# Designing a minibinder for SecA

The target is protein translocase subunit SecA.

Target sequence: MKNFQKKTTAFQTRLEKGVSLDELIPEAFALVREASLRVIGERHYDVQLQGGLALHHGNIAEMATGEGKTLSSTCPVYLNALTGKGVHIITPNDYLAKRDSKWMGAIFEFLGLSVGLIQHGIYDEERRAAYEADITYGTNNEFGFDYLRDNMKFP

Starting binder sequence: DPKLSKKEEKQLDEIVKELKKIRKKLKKAKSKKERDKIYKELRKVYEYLVEKFGNPGSGNPNRSTIIPNDSDKKVPPPLSDSVLYYLIKKLHAD

In silico complex, binder last:
Amino acid sequence: MKNFQKKTTAFQTRLEKGVSLDELIPEAFALVREASLRVIGERHYDVQLQGGLALHHGNIAEMATGEGKTLSSTCPVYLNALTGKGVHIITPNDYLAKRDSKWMGAIFEFLGLSVGLIQHGIYDEERRAAYEADITYGTNNEFGFDYLRDNMKFP
Amino acid sequence: DPKLSKKEEKQLDEIVKELKKIRKKLKKAKSKKERDKIYKELRKVYEYLVEKFGNPGSGNPNRSTIIPNDSDKKVPPPLSDSVLYYLIKKLHAD
């Protein structure tokens, strides 16, 4: 655990010094693969890594909701979260947001990244903390609700 | 971004009135419990807005989407920019 989190910090330092995300791909994907094996007992198949690479290069940022595709997403999500600018995962419903945030979140937290979940019924400080996480799960409807709510206050 | 019809603007004006009432309640709320109840009211209005004025391409029931926050990739929002801009402009017109 501490060794994995030290590697995450090292990646973040390299990015701050100007190394590109693409340069980190082999090392970052390998680290996620090992973390997944240790945390949930699942080692990414090669095709899942190839799927994750395709997602990262922007062919389609959308993915099917099956368990194998959810696992494929962990690699590009981790990689992009290293920037510190945050990554949103938009799921089709609250059930999947909760399931995937807990299931994949265990891998991300083992690697030293924070995970947040946006659901109805979570407001104020707790909701703000979820948005400040490295990786935030929710539905498009919840993100849209928050946009309207934030724009109602003011000036 | 589609233009709003005069009929749509009239419908949204009624919703703006309701949103302004909710905003007043939120300003007066003194506890988390009270705010949570008001957020439930706001959610009902929002769900009506999405039902009535929703963006047809805003969701895919069988897919998830990865959005890095600094990405230029967008998922269509539940409400169109025209609807959101109209509501926000009217809410700020005070």
């Amino acid at each position: 655990m501490k060794n994995f989190q030290k590697k995450t910090t090292a990646f973040q330092t390299r990015l701050e010094k100007g190394v590109s995300l693409d340069e980190l791909i082999p090392e970052a994907f390998a680290l996620v693969r090992e973390a997944s094996l240790r945390v949930i007992g699942e080692r990414h198949y090669d095709v899942q890594l190839q799927g994750g690479l395709a997602l990262h290069h922007g062919n389609i940022a959308e993915m099917a909701t099956g368990e194998g595709k959810t696992l494929s997403s962990t690699c590009p999500v981790y990689l992009n979260a290293l920037t510190g600018k945050g990554v949103h995962i938009i799921t089709p419903n609250d059930y999947l947001a909760k399931r995937d945030s807990k299931w994949m979140g265990a891998i991300f937290e083992f690697l030293g990244l924070s995970v947040g979940l946006i659901q109805h019924g979570i407001y104020d400080e707790e909701r703000r903390a979820a948005y400040e996480a490295d990786i935030t799960y929710g539905t498009n409807n919840e993100f849209g609700f928050d946009y309207l709510r934030d724009n109602m206050k003011f000036p | 971004d589609p233009k709003l019809s005069k009929k749509e603007e009239k419908q949204l004006d009624e919703i703006v009135k309701e949103l302004k009432k909710i905003r007043k309640k939120l300003k007066k709320a003194k506890s988390k419990k009270e705010r949570d109840k008001i957020y439930k009211e706001l959610r009902k209005v929002y769900e009506y807005l999405v039902e009535k004025f929703g963006n047809p391409g805003s969701g895919n029931p069988n897919r998830s989407t990865i959005i890095p926050n600094d990405s230029d990739k967008k998922v269509p929002p539940p409400l169109s920019d025209s609807v959101l801009y109209y509501l926000i402009k009217k809410l700020h017109a005070d």

All structures and binding effects described here come from computed predictions, and none has been measured.

## The binder's strand and outlying contacts

Is the mutant with R to K at position 63 and S to I at position 64 a poorer binder than the starting design?

No, it is predicted to be equivalent. In the binder's strand, residue 63 leaves target E62 and M63 for I60. Residue 64 gives up its backbone hydrogen bond to target M63 and lies against K69 and S73 instead. The new contacts may simply offset the old ones, and the starting design remains the running best.

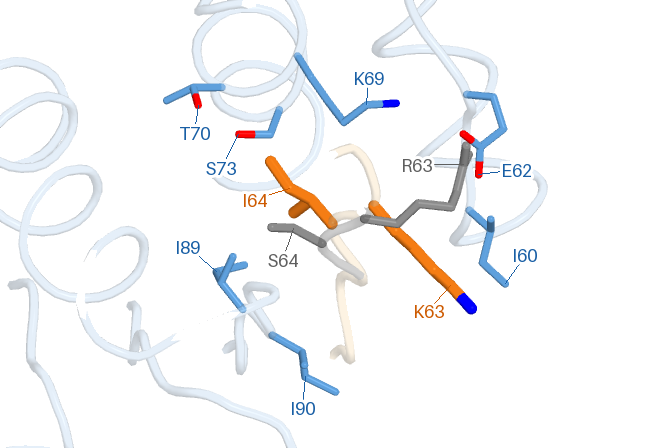
The swaps at binder positions 63 and 64 near target I60, E62, K69 and S73, with old side chains gray, new ones orange and target residues blue. Only one of the repeated predictions is pictured each time, with dashes for its possible hydrogen bonds; the description keeps to bonds found in a majority of the models.

Which binds more strongly, the running best or a mutant with K to R at position 32 and D to E at position 70?

Neither; they look equivalent in the prediction. Both swaps preserve charge. Residue 32, in helix 2, only grazes target D124 either way, and E70, in helix 3, keeps the salt bridge that D70 makes with target K85. Neither swap is kept.

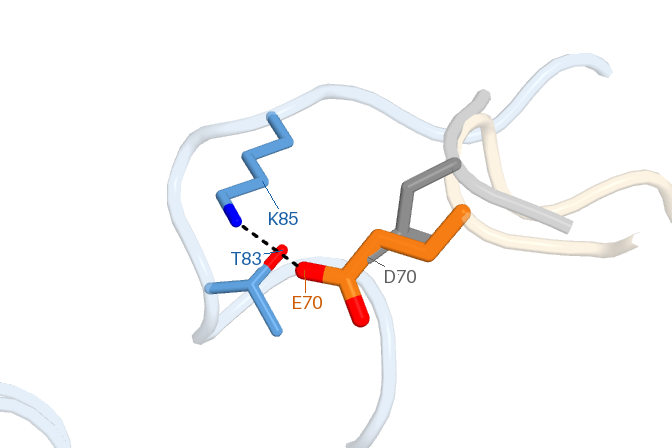
D to E at binder position 70, with target T83 and K85.

What does H to R at position 92 do to the strength of the complex?

Nothing notable, as modelled. This helix 4 residue still hydrogen-bonds to the backbone of target N151. Arginine also bonds to that residue's side chain but loses histidine's contact with target F154. The exchange seems even, and H92 stays.

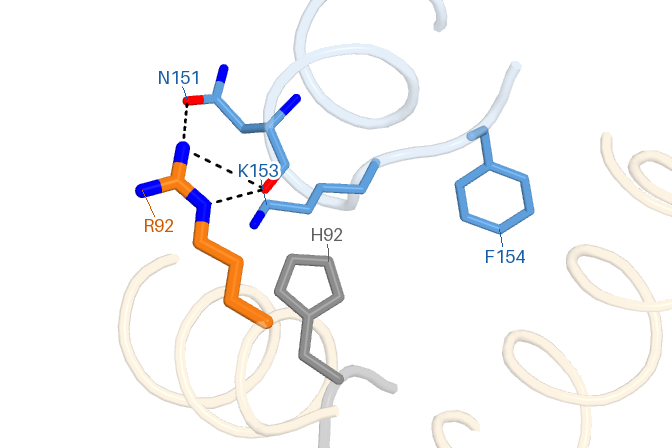
H to R at binder position 92, with target N151, K153 and F154.

## The loop and the neighboring helices

Would you keep or drop a mutant with D to I at position 72 and P to L at position 77?

Keep it; predicted binding improves. Binder D72 has no lasting contact with the target, whereas I72 rests against target H88. In the following loop, P77 only brushes target N140, but L77 reaches F143, G144 and Y147. Covering these ring side chains with nonpolar groups plausibly helps, though the credit cannot be divided between the swaps. This mutant becomes the running best.

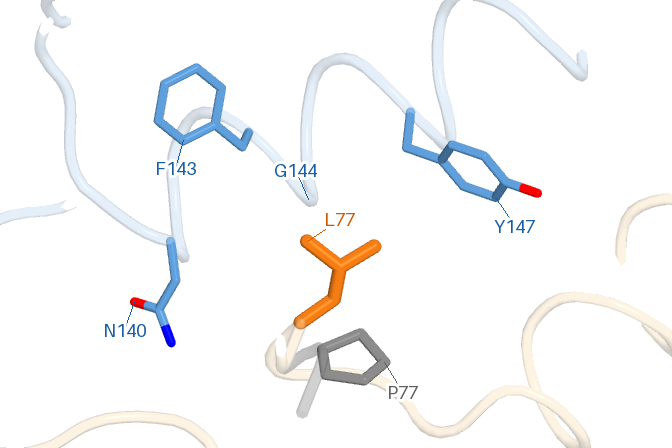
P to L at binder position 77, with target N140, F143, G144 and Y147.

Could you check whether R to E at position 35 gives SecA a stronger partner?

No, the model gives an equivalent one. In helix 2, a salt bridge with target D124 becomes a pairing of like charges, and binder Y39 loses its hydrogen bond to D124. Water may screen these charges, or contacts gained around the binder's strand may compensate. R35 is retained.

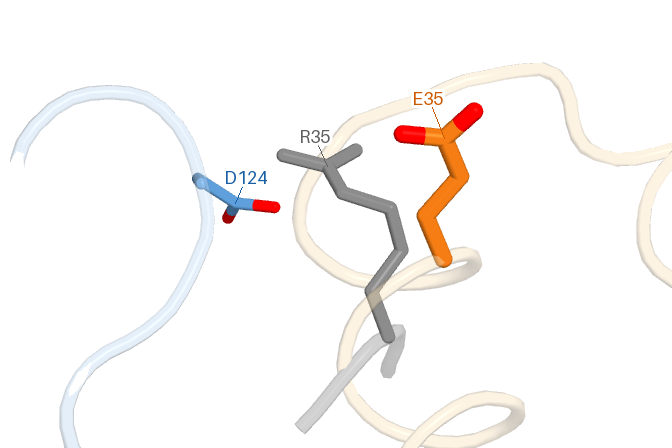
R to E at binder position 35, with target D124.

Is the mutant with P to Y at position 78 a poorer binder than the running best?

Yes, it is predicted to be poorer. Tyrosine touches the same target residues as proline, N140 and N141, so its bulk finds no new partner. Meanwhile binder Y46 loses its hydrogen bonds to the backbone of target N141 and F145. Proline's compact, rigid ring may hold the loop in a shape that lets Y46 sit well, and P78 stays.

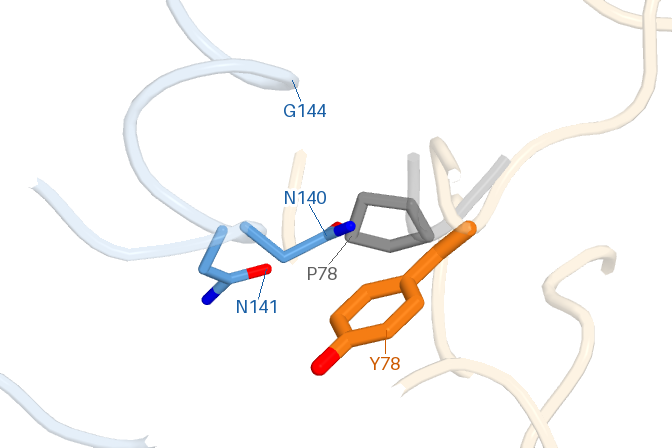
P to Y at binder position 78, with target N140, N141 and G144.

How does a mutant with Y to F at position 39 and L to N at position 42 rank against the running best?

The running best is predicted to bind far more strongly, and the mutant cannot be placed reliably on SecA. In helix 2, Y39 lies against target Y123 and R149 and hydrogen-bonds to D124, while L42 nestles among F145, R149 and M152. Phenylalanine lacks the bonding hydroxyl, and asparagine is a polar substitute on a greasy surface. Losing Y39's bond was tolerated when position 35 changed, which casts suspicion on position 42 without proving it. Both swaps are discarded.

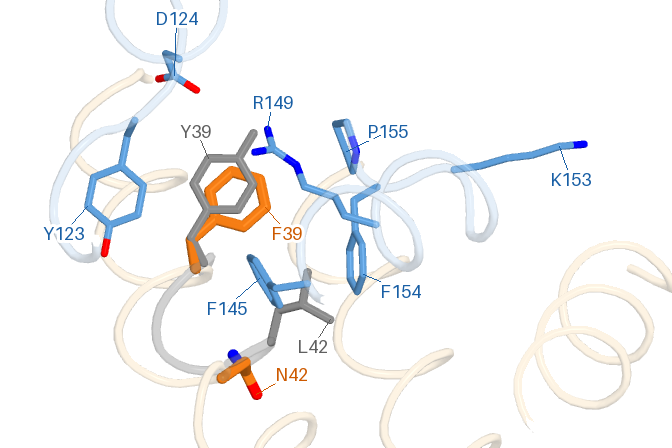
The swaps at binder positions 39 and 42, with target Y123, D124, F145 and R149.

What does L to F at position 26 do to the strength of the complex?

Little, by prediction. L26, in helix 1, makes no steady contact, whereas phenylalanine reaches target F154 and P155. However, binder R23 and L42 let go of target M152, so the gain may be cancelled nearby. The running best is unchanged.

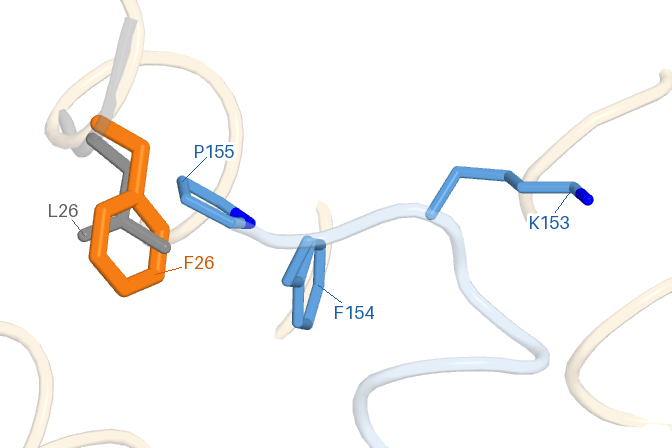
L to F at binder position 26, with target K153, F154 and P155.

## Across the helical face and the strand

Would you keep a mutant with Y to V at position 46, I to N at position 66 and N to D at position 69?

Drop it; predicted binding suffers greatly, and the binder shifts on the target. Y46 hydrogen-bonds to target N141 and the F145 backbone, whereas valine merely touches F145. Binder I66 pairs its backbone with target A61 and tucks against S73, V77 and I89, and binder N69 bonds to the backbone of target K85 and G86. Neither N66 nor D69 holds any steady contact. With all these anchors disturbed, no single swap can be blamed.

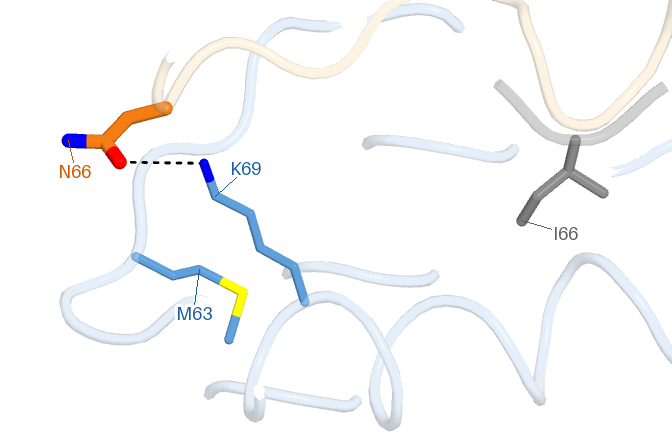
I to N at binder position 66, with target M63 and K69 and the old binder laid onto the new pose.

Does SecA get a stronger partner from S to F at position 58, I to A at position 66 and L to R at position 84?

No, a weaker one is predicted. In a binder loop, F58 touches target N140 but lacks the backbone hydrogen bond that S58 makes there. A66 contacts only target M63, leaving the site that isoleucine fills. In helix 4, R84 scarcely reaches target Y147, which leucine rests against. Lost nonpolar packing is a plausible cause, though the swaps are not tested separately. None is kept.

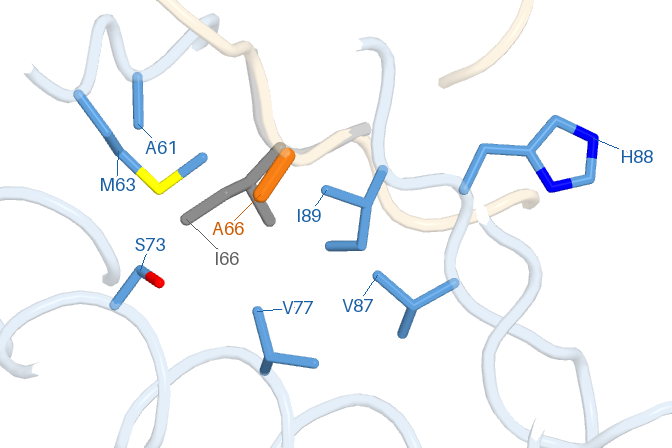
I to A at binder position 66, with target A61, M63, S73, V77 and I89.

Is the mutant with R to I at position 43 and L to N at position 87 a poorer binder than the running best?

Yes, far poorer by prediction, with no trustworthy bound arrangement. R43, in helix 2, forms a salt bridge with target E142, hydrogen-bonds to H120 and leans on F145. Isoleucine has neither its charge nor its reach. L87 hardly meets target L148, but it might support the binder's own fold, so either swap could be responsible. Both are dropped.

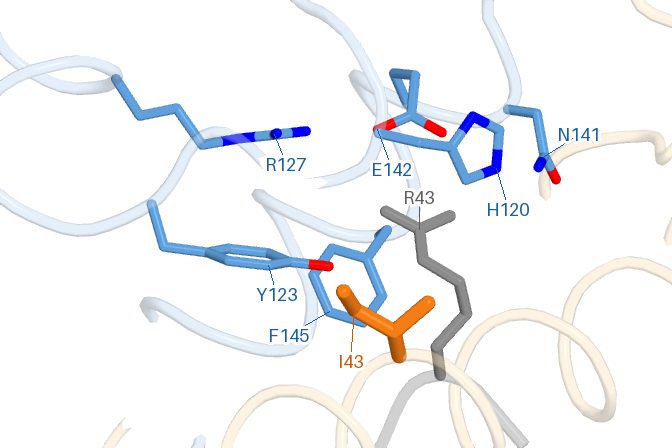
R to I at binder position 43, laid onto the earlier design's pose, with target H120, R127, E142 and F145.

Rank a mutant with V to Y at position 50 and L to W at position 77 against the running best: which binds more strongly?

The running best, by a wide predicted margin. Residue 50, in helix 2, only skims target N141 in either form, and W77 meets the same F143, G144 and Y147 as leucine. These contacts do not explain the loss. The larger rings may crowd the interface, since binder R23 slips off target M152 and Y39 off R149. V50 and L77 remain.

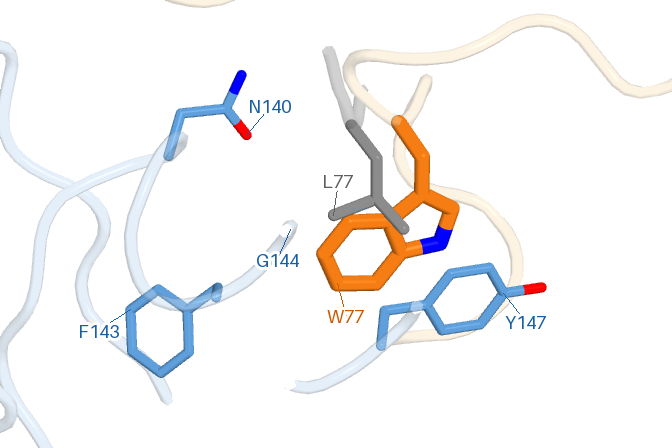
L to W at binder position 77, with target N140, F143, G144 and Y147.

What does I to V at position 67 do to the strength of the complex?

It strengthens it, according to the model. Valine suits a strand and, like isoleucine, sits against target I60 and I90 while pairing its backbone with H88. The local contacts therefore do not explain the gain. The smaller side chain may let the binder settle better: N69 gains a hydrogen bond to target H88 and R43 one to Y123, although L77 leaves F143. This is the new running best.

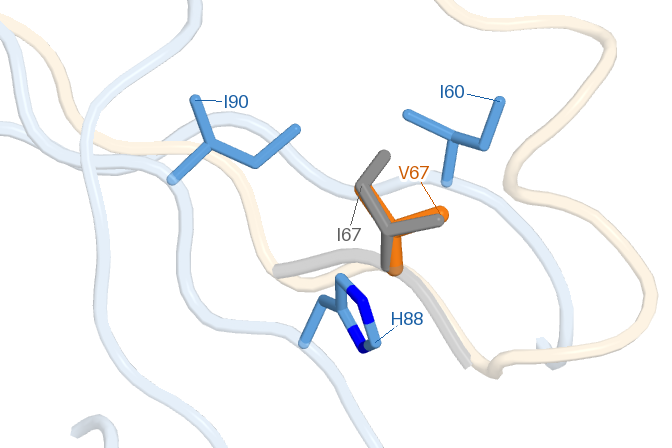
I to V at binder position 67, with target I60, H88 and I90.

Would you keep or drop a mutant with L to F at position 19, R to M at position 23 and N to Q at position 62?

Drop it; predicted binding falls sharply. In helix 1, F19 still touches target M152. M23 spreads over target R149, M152 and F154 but lacks arginine's hydrogen bond to the M152 backbone. Q62, just before the strand, keeps the backbone pairing with target T65. Binder L42 loses R149 and M152, so the helix 1 swaps may displace a useful contact, though neither is isolated.

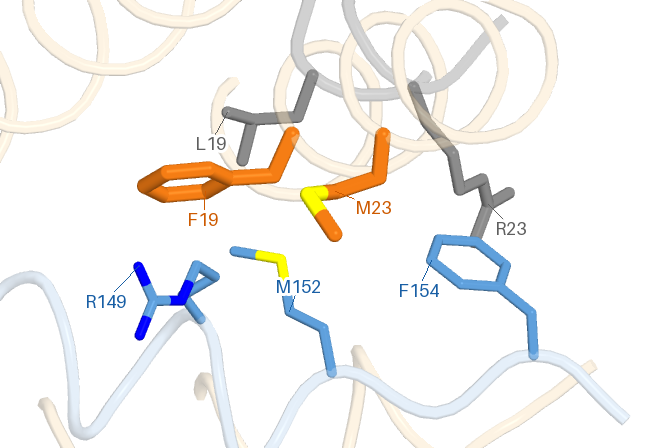
The swaps at binder positions 19 and 23, with target R149, M152 and F154.

Can you tell whether R to K at position 63, S to I at position 64 and S to L at position 71 give SecA a stronger partner?

Yes, they are predicted to. K63 stays against target E62 and M63 and adds a salt bridge with E62. I64 keeps the backbone bond to target M63 while its side chain meets target T65. In helix 3, L71 extends serine's contact with target I60 to N59. The swaps at 63 and 64 were neutral earlier, but in a different background, so L71 cannot take sole credit. All three are carried forward.

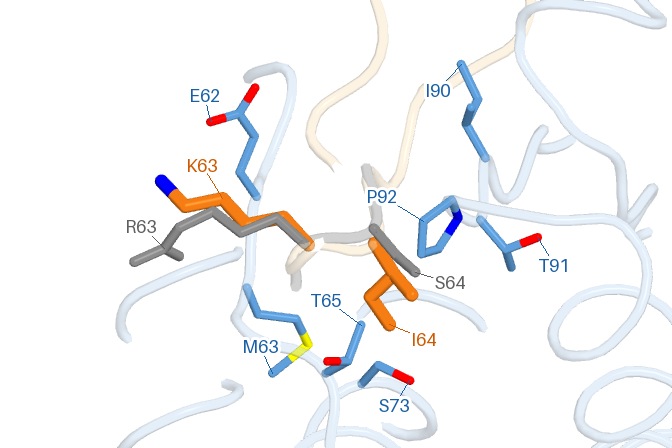
The swaps at binder positions 63 and 64, with target E62, M63, T65 and S73.

## The whole interface

That mutant is the best design overall, predicted to bind far better than the start and with a confidently modelled interface. It carries K63, I64, V67, L71, I72 and L77.

Final binder sequence: DPKLSKKEEKQLDEIVKELKKIRKKLKKAKSKKERDKIYKELRKVYEYLVEKFGNPGSGNPNKITIVPNDLIKKVPLPLSDSVLYYLIKKLHAD

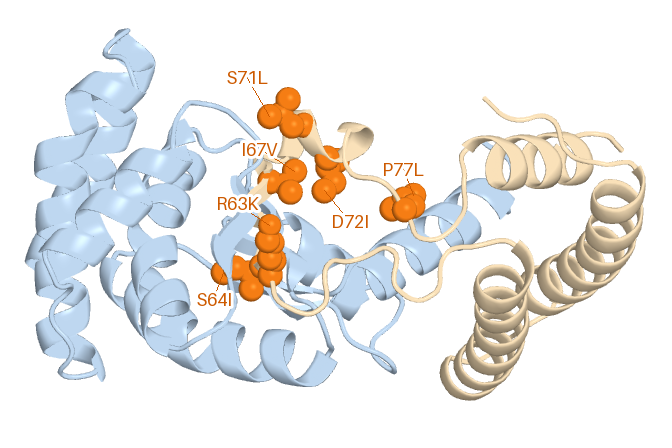
The final complex, with the target pale blue, the binder pale orange and side chains that differ from the start as orange spheres.

What does SecA want from a binder?

The predictions favor a strand that pairs with the target's backbone at A61, M63, H88 and I90. Binder position 66 appears to need a substantial nonpolar side chain, 67 does better with valine than isoleucine, and N69 supplies hydrogen bonds just beyond. Lysine at 63 and aliphatic residues at 64, 71, 72 and 77 are favored in the combinations tried, along with proline at 78.

Against the target helix spanning N140 to M152, the models favor aromatic hydrogen-bonders at binder positions 39 and 46, leucine at 42 and arginine at 43, though evidence for these comes from combined swaps. Positions 26, 32, 35, 70 and 92 tolerate the changes tried without gaining from them.

The predictions argue against making nonpolar anchors polar or small, removing the charge facing target E142, and adding bulky rings at 78 or at 50 and 77 together. A new contact seems most useful when it leaves the existing anchors in place.